The target is Ribonuclease P protein component 2 from Candidatus Bathyarchaeota.

Target sequence: MPVREARRRYLMFQIVSEVGPGEKTLEEAIIRGILTLYGLKVLSQANPQLIEYDVKEKMGILRCSHTQLRQVRASLAYITSLEGLPASIQVKGVSGTLRALRRRSQSFTRPTPSSTSISVP

Starting minibinder sequence: GLEELERFVAEIPEESQRTYRDIKPYMSRAELARLLRVTRQAKDYGEDYEEILAELIKVQAAKVAERLAANGLSNQ

Predicted structure:
Amino acid sequence: MPVREARRRYLMFQIVSEVGPGEKTLEEAIIRGILTLYGLKVLSQANPQLIEYDVKEKMGILRCSHTQLRQVRASLAYITSLEGLPASIQVKGVSGTLRALRRRSQSFTRPTPSSTSISVP
Amino acid sequence: GLEELERFVAEIPEESQRTYRDIKPYMSRAELARLLRVTRQAKDYGEDYEEILAELIKVQAAKVAERLAANGLSNQ
Repeated sequence: MPVREARRRYLMFQIVSEVGPGEKTLEEAIIRGILTLYGLKVLSQANPQLIEYDVKEKMGILRCSHTQLRQVRASLAYITSLEGLPASIQVKGVSGTLRALRRRSQSFTRPTPSSTSISVP
Repeated sequence: GLEELERFVAEIPEESQRTYRDIKPYMSRAELARLLRVTRQAKDYGEDYEEILAELIKVQAAKVAERLAANGLSNQ
């Protein structure tokens, strides 16, 4: 008999900082953030997993249980430093599938303004 | 400042607003400042800052309750 599994959510995030932390450092910061706010039971239930991480762009995808999505988002928002320097982790999109999130990522990461090239004196 | 935080609090559900008022006297200035900073950053980046603020107030309420219970102050 299969055990019912919690659905997963994928959070696309952007780190806003001069620092580009390594993957392990980032994972530890996320885990510590959840532990600090909510403790081990919530951490275990959330089961956060770093699915993708681009150190240069400071962007990635975090997977967690849907039942703990609110707690994970709050924990990420509450982080104010990484490696001793000011930082924030901003969630840019949330989806139940990687496919949908990657479609939004293209839309989200489009170069800043196409319209600035239109103005010609 | 504290006025800006309270403008944000005015936008969250009434239950959360009540919780904020109840715990505010037990929060440090640093805790209040961090709540404001986090909420402002979430808003500036287009997140659902109201939901984040409401959730963090709930977290702060639990921490205040633990702190008071540990110090025996919850009966005062």

All structures and binding effects described here were predicted by computation, not measured.

The first round tried R34S/E51R. The binder's R34 had rested against the target's Y78 and T80 and hydrogen-bonded to the Y78 backbone, while E51 formed a salt bridge with target R70. Against the starting design, which served as the reference, the variant was predicted to bind far more weakly. It could not be placed reliably on the target. Serine probably lacked arginine's reach, and R51 would have set a positive charge near R70.

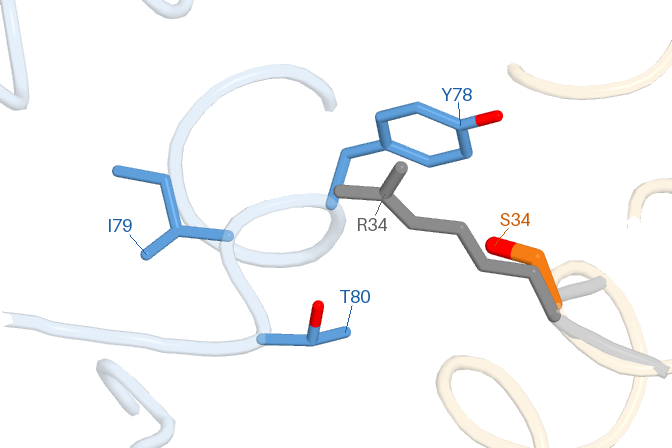
R34S, overlaid on the earlier pose, is shown near target Y78, I79 and T80, with the old side chain gray, the new one orange and target residues blue. The close-ups each come from a single predicted structure, whose polar contacts are dashed; the discussion ignores those that don't recur across predictions.

Next came Q41N/Y45G. The binder's Q41 had only grazed target S88 and Q90, and Y45 lay against target V16 and Q90. The pair made predicted binding stronger and became the reference. N41 settled against S88, and the backbone of G45 hydrogen-bonded to target K92, although binder L56 lost touch with target A74. Smaller residues may have let this helix approach the target's strands more closely.

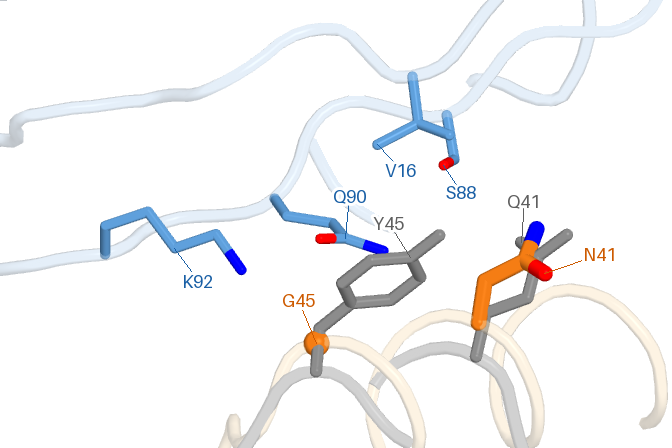
Y45G and Q41N are shown with target V16, S88, Q90 and K92.

R34G/E55D altered the arginine beside target Y78 and a glutamate that hydrogen-bonded to target Y38, formed a salt bridge with R70 and touched A74. After these replacements, the binder was expected to bind far more loosely. No dependable pose emerged. Glycine offered no side chain to Y78 and tends to destabilize helices, while aspartate may have been too short to reach both Y38 and R70.

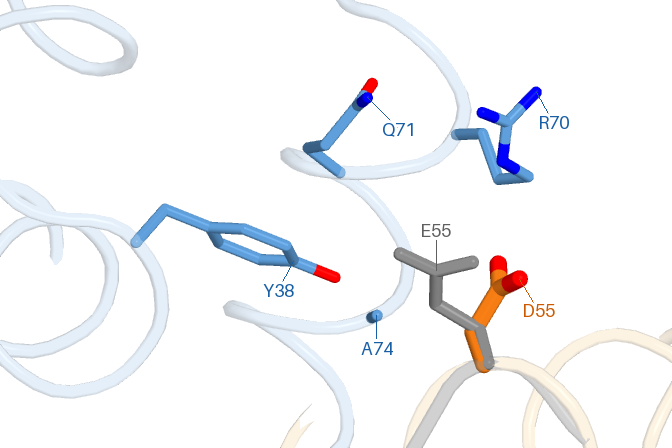
E55D, overlaid on the earlier pose, is shown near target Y38, R70, Q71 and A74.

The following round combined R34V/E51A. In the reference, R34 still met the ring-bearing target residue Y78 and bonded to its backbone, but E51 had no lasting target contact. The pair rendered the modelled binder less sticky toward the target. V34 still touched Y78 without the hydrogen bond, A51 made no steady contact, and binder L56 gained one with target L37. The missing bond was a plausible cause, though an effect of E51A could not be excluded.

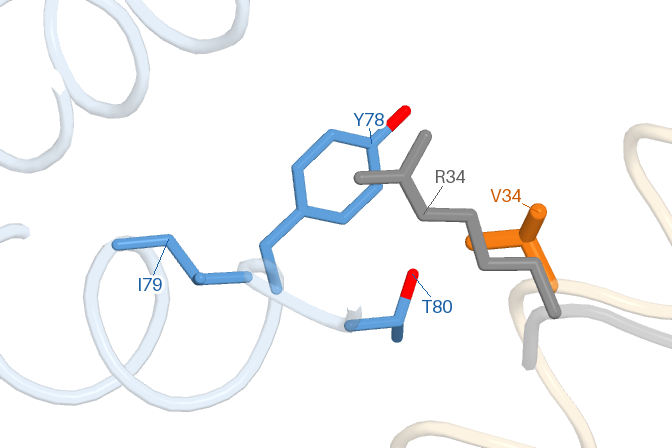
R34V is shown with target Y78, I79 and T80.

V59A/K63L changed a valine lying against target L37 and Y38 and a lysine that brushed target T36 and L37. The predicted effect on the binder's hold was a tightening, and this variant became the reference. A59 kept the Y38 contact, while L63 rested on L37. Elsewhere, binder E51 regained its salt bridge with target R70, and L56 reached target L37 and A74. A smaller residue at 59 and a nonpolar one at 63 may together have seated the helix better on this hydrophobic patch.

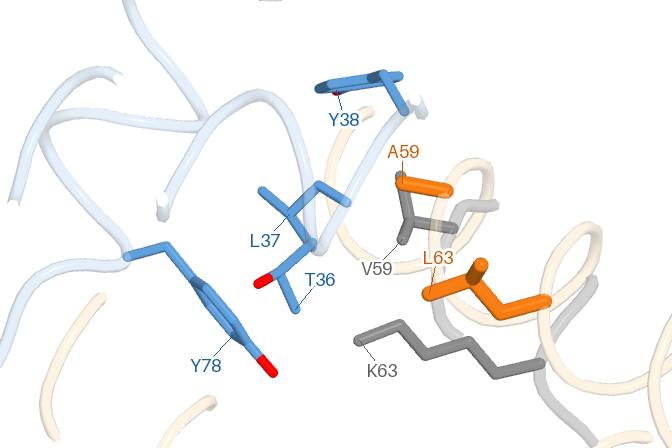
V59A and K63L are shown with target T36, L37, Y38 and Y78.

E55R/L56V replaced the glutamate that bonded to target Y38 and R70 and the leucine nestled among target L37, A74 and Y78. Compared with the reference, the variant was predicted to bind more weakly. R55 lay along L37 and Y38 and hydrogen-bonded to the L37 backbone, but the salt bridge was gone, and V56 reached only Y78. Binder R34 and V38 gained contacts with target T80, while V38 and I52 lost target A77. The charge reversal and the shorter side chain probably shifted the binder into a poorer fit.

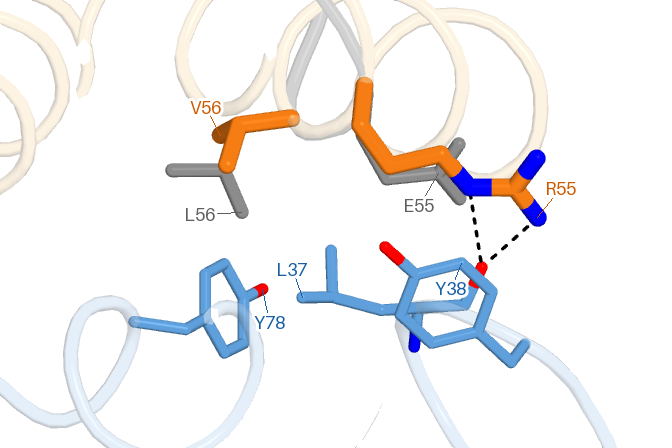
E55R and L56V are shown with target L37, Y38 and Y78, with the old binder overlaid on the new pose.

Another round tested V38I/E51R. The binder's V38 had sat against target A77 and Y78, and E51 paired with target R70. These replacements made predicted binding much weaker. The variant's position on the target was uncertain. Isoleucine may have crowded a snug site, or R51 may have been repelled by R70, as suspected in the first round.

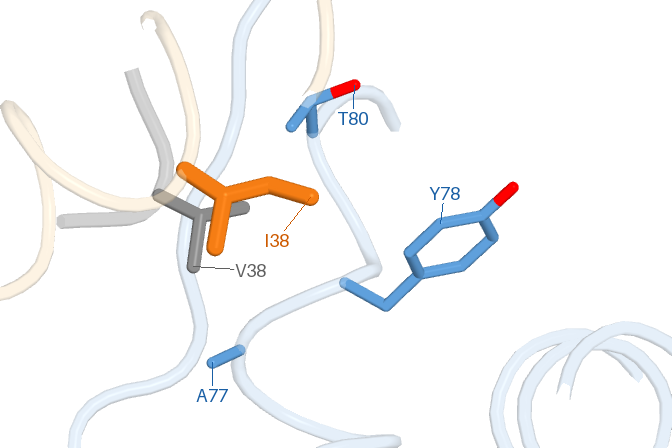
V38I is shown with target A77, Y78 and T80.

T39V/K58R involved two binder residues with no steady target contact. After this pair, the binder was expected to bind more tightly, and it became the reference. V39 still made no lasting contact, and R58 lay close to the like-charged target R70, which would ordinarily be unfavorable. The contacts did not explain the gain.

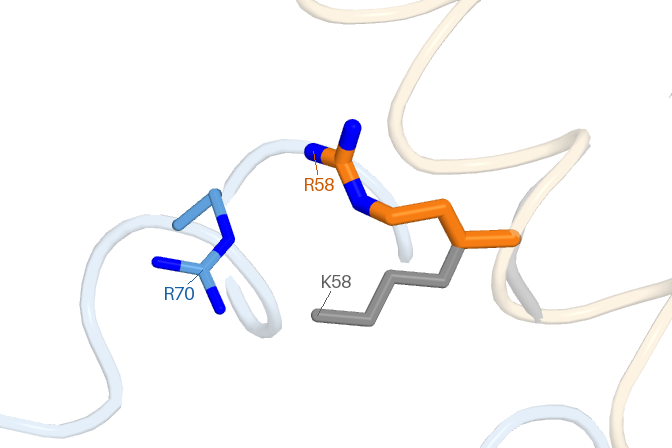
K58R is shown with target R70, with the old binder overlaid on the new pose.

In A59I/Q60D, the old alanine had touched target Y38 and the old glutamine had hydrogen-bonded to target Y78. The replacements rendered the modelled binder far less sticky. No trustworthy arrangement of the complex was found. Isoleucine may have been too bulky beside Y38, and aspartate, shorter and charged, may have failed to preserve the bond to Y78.

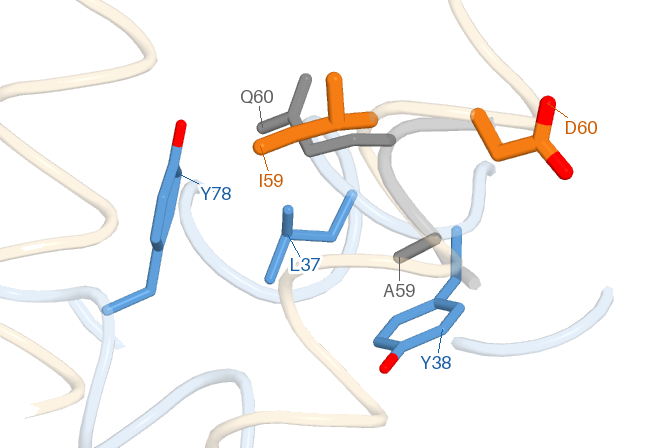
Q60D and A59I, overlaid on the earlier pose, are shown near target L37, Y38 and Y78.

R34W/N41S changed the arginine bonded to the backbone of target Y78 and the asparagine resting on target S88. The computed hold on the target became much looser. The binder had no well-defined placement. Tryptophan's rigid ring probably could not reproduce the reach of a flexible arginine, and serine may have fallen short of S88.

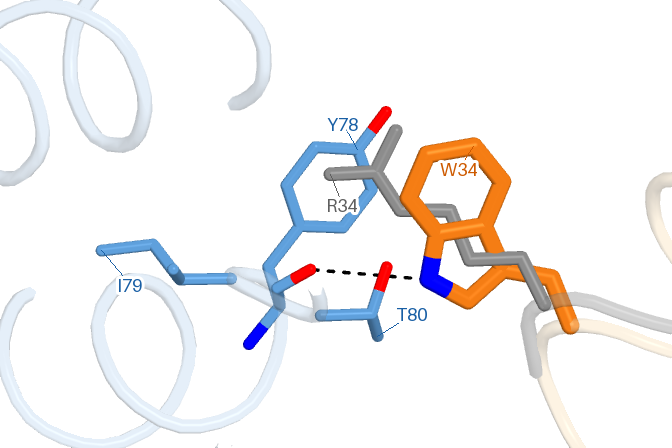
R34W is shown with target Y78, I79 and T80.

The next pair was L56F/R58H. The binder's L56 had fitted among target L37, A74 and Y78, and R58 stood near target R70. Set against the reference, the variant was predicted to bind far more weakly. Its pose was unreliable. Any relief of repulsion at 58 was evidently not enough, and phenylalanine may have overfilled the leucine's site.

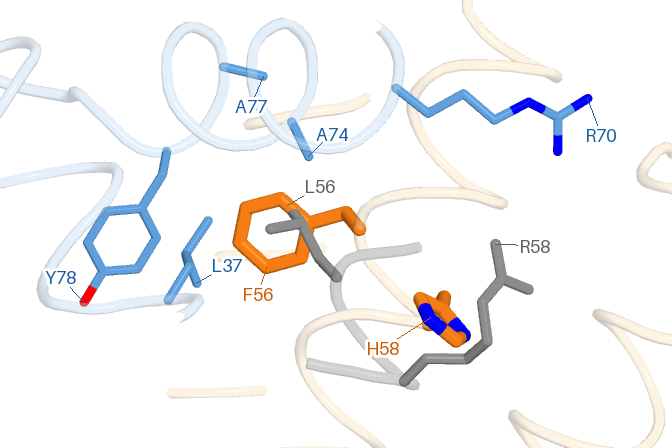
L56F and R58H are shown with target L37, R70, A74, A77 and Y78.

L56F/A59E replaced that same leucine along with the alanine beside target Y38. This combination made predicted binding much weaker. Again the binder could not be positioned with confidence. A second loss involving F56 strengthened the suspicion of crowding, although a charged glutamate against the L37 and Y38 patch could also have been costly.

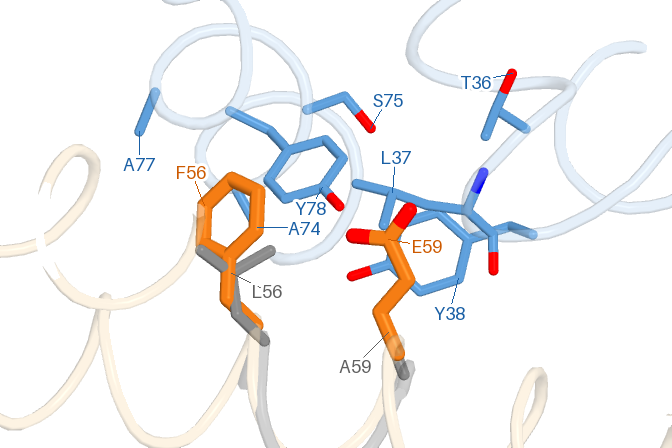
L56F and A59E, overlaid on the earlier pose, are shown near target L37, Y38, A74 and Y78.

L56E/L63I changed the leucine contacting target L37, A74 and Y78, together with L63, which in this reference only skimmed target T36 and L37. After these replacements, the binder was expected to bind far more loosely. No convincing pose was obtained. Burying a carboxylate among largely nonpolar side chains seemed a likelier cause than the conservative replacement at 63.

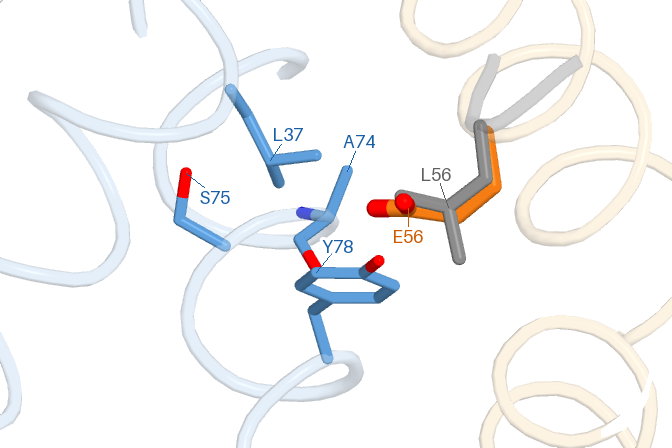
L56E, overlaid on the earlier pose, is shown near target L37, A74, S75 and Y78.

R34E/E51A replaced the arginine at target Y78 and a glutamate that was now only lightly touching target R70. The pair rendered the modelled binder much less sticky. E34 lay against target Y78 and T80 and hydrogen-bonded to T80, but the bond to the Y78 backbone was absent, and A51 had no steady contact. Glutamate cannot donate a hydrogen bond to a backbone carbonyl as arginine can, and its new bond apparently did not compensate.

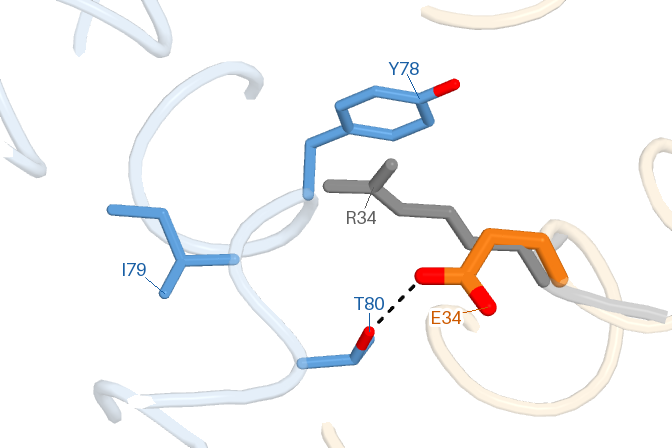
R34E is shown with target Y78, I79 and T80.

A59M/L63F enlarged the alanine against target Y38 and the leucine at the edge of target T36 and L37. The predicted effect was a far looser hold. M59 touched both L37 and Y38, and F63 rested on L37, but binder L56 lost target A74 and Q60 lost its hydrogen bond to target Y78. The added bulk probably levered the helix away, so new local contacts came at the expense of neighboring ones.

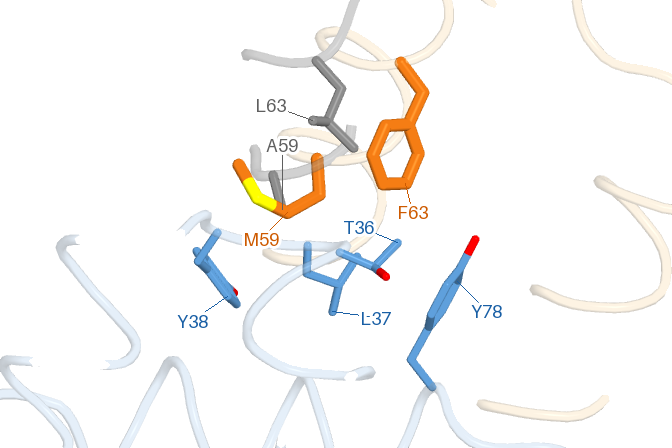
A59M and L63F are shown with target T36, L37, Y38 and Y78.

I52L/L56K altered the isoleucine on target A77 and the leucine among target L37, A74 and Y78. Relative to the reference, the variant was predicted to bind far more weakly. Its placement remained unresolved. Lysine, like glutamate before it, would have brought a charge into a hydrophobic site, though the changed shape at 52 may also have mattered.

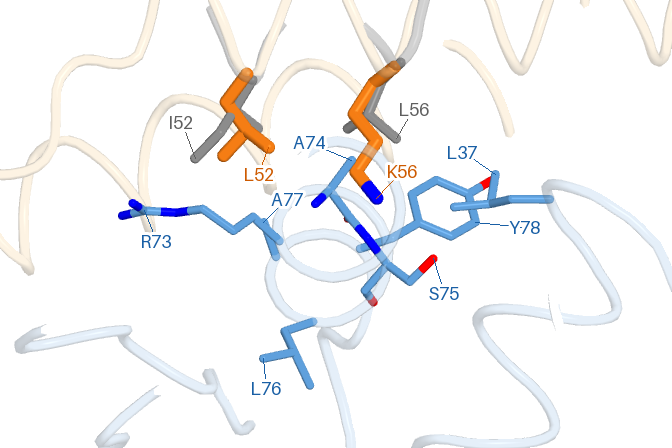
L56K and I52L, overlaid on the earlier pose, are shown near target L37, A74, A77 and Y78.

The best design overall carried Q41N/Y45G, V59A/K63L and T39V/K58R. It had a confidently modelled interface and was predicted to bind far better than the starting design.

Final sequence: GLEELERFVAEIPEESQRTYRDIKPYMSRAELARLLRVVRNAKDGGEDYEEILAELIRAQAALVAERLAANGLSNQ

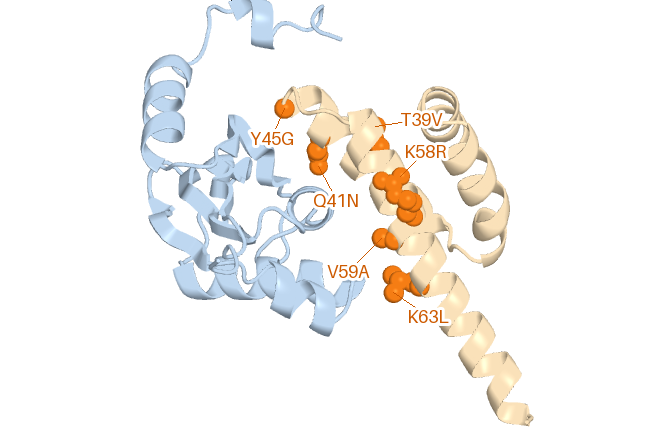
The whole final complex is shown with the target pale blue, the binder pale orange and the side chains that differ from the start as orange spheres.

The predictions favored a binder that covered the target's L37, Y38, A74, A77 and Y78 with closely fitting nonpolar side chains: valine at binder position 38, isoleucine at 52, leucine at 56 and alanine at 59, with leucine at 63 on the rim. Around these they favored long polar residues, with binder R34 and Q60 bonding to target Y78, E55 to target Y38 and R70, and E47 pairing with target R73. Beside the target's strands, the small N41 and G45 were preferred as a pair. V39 and R58 were also favored together, for no evident reason.

Because replacements always came in pairs, the case for any single residue remained an inference. Still, the predictions argued against giving up arginine at 34, against charge or a change of size at 56, against bulk at 59, and against swapping the glutamates at 51 or 55 for arginine near the target's R70.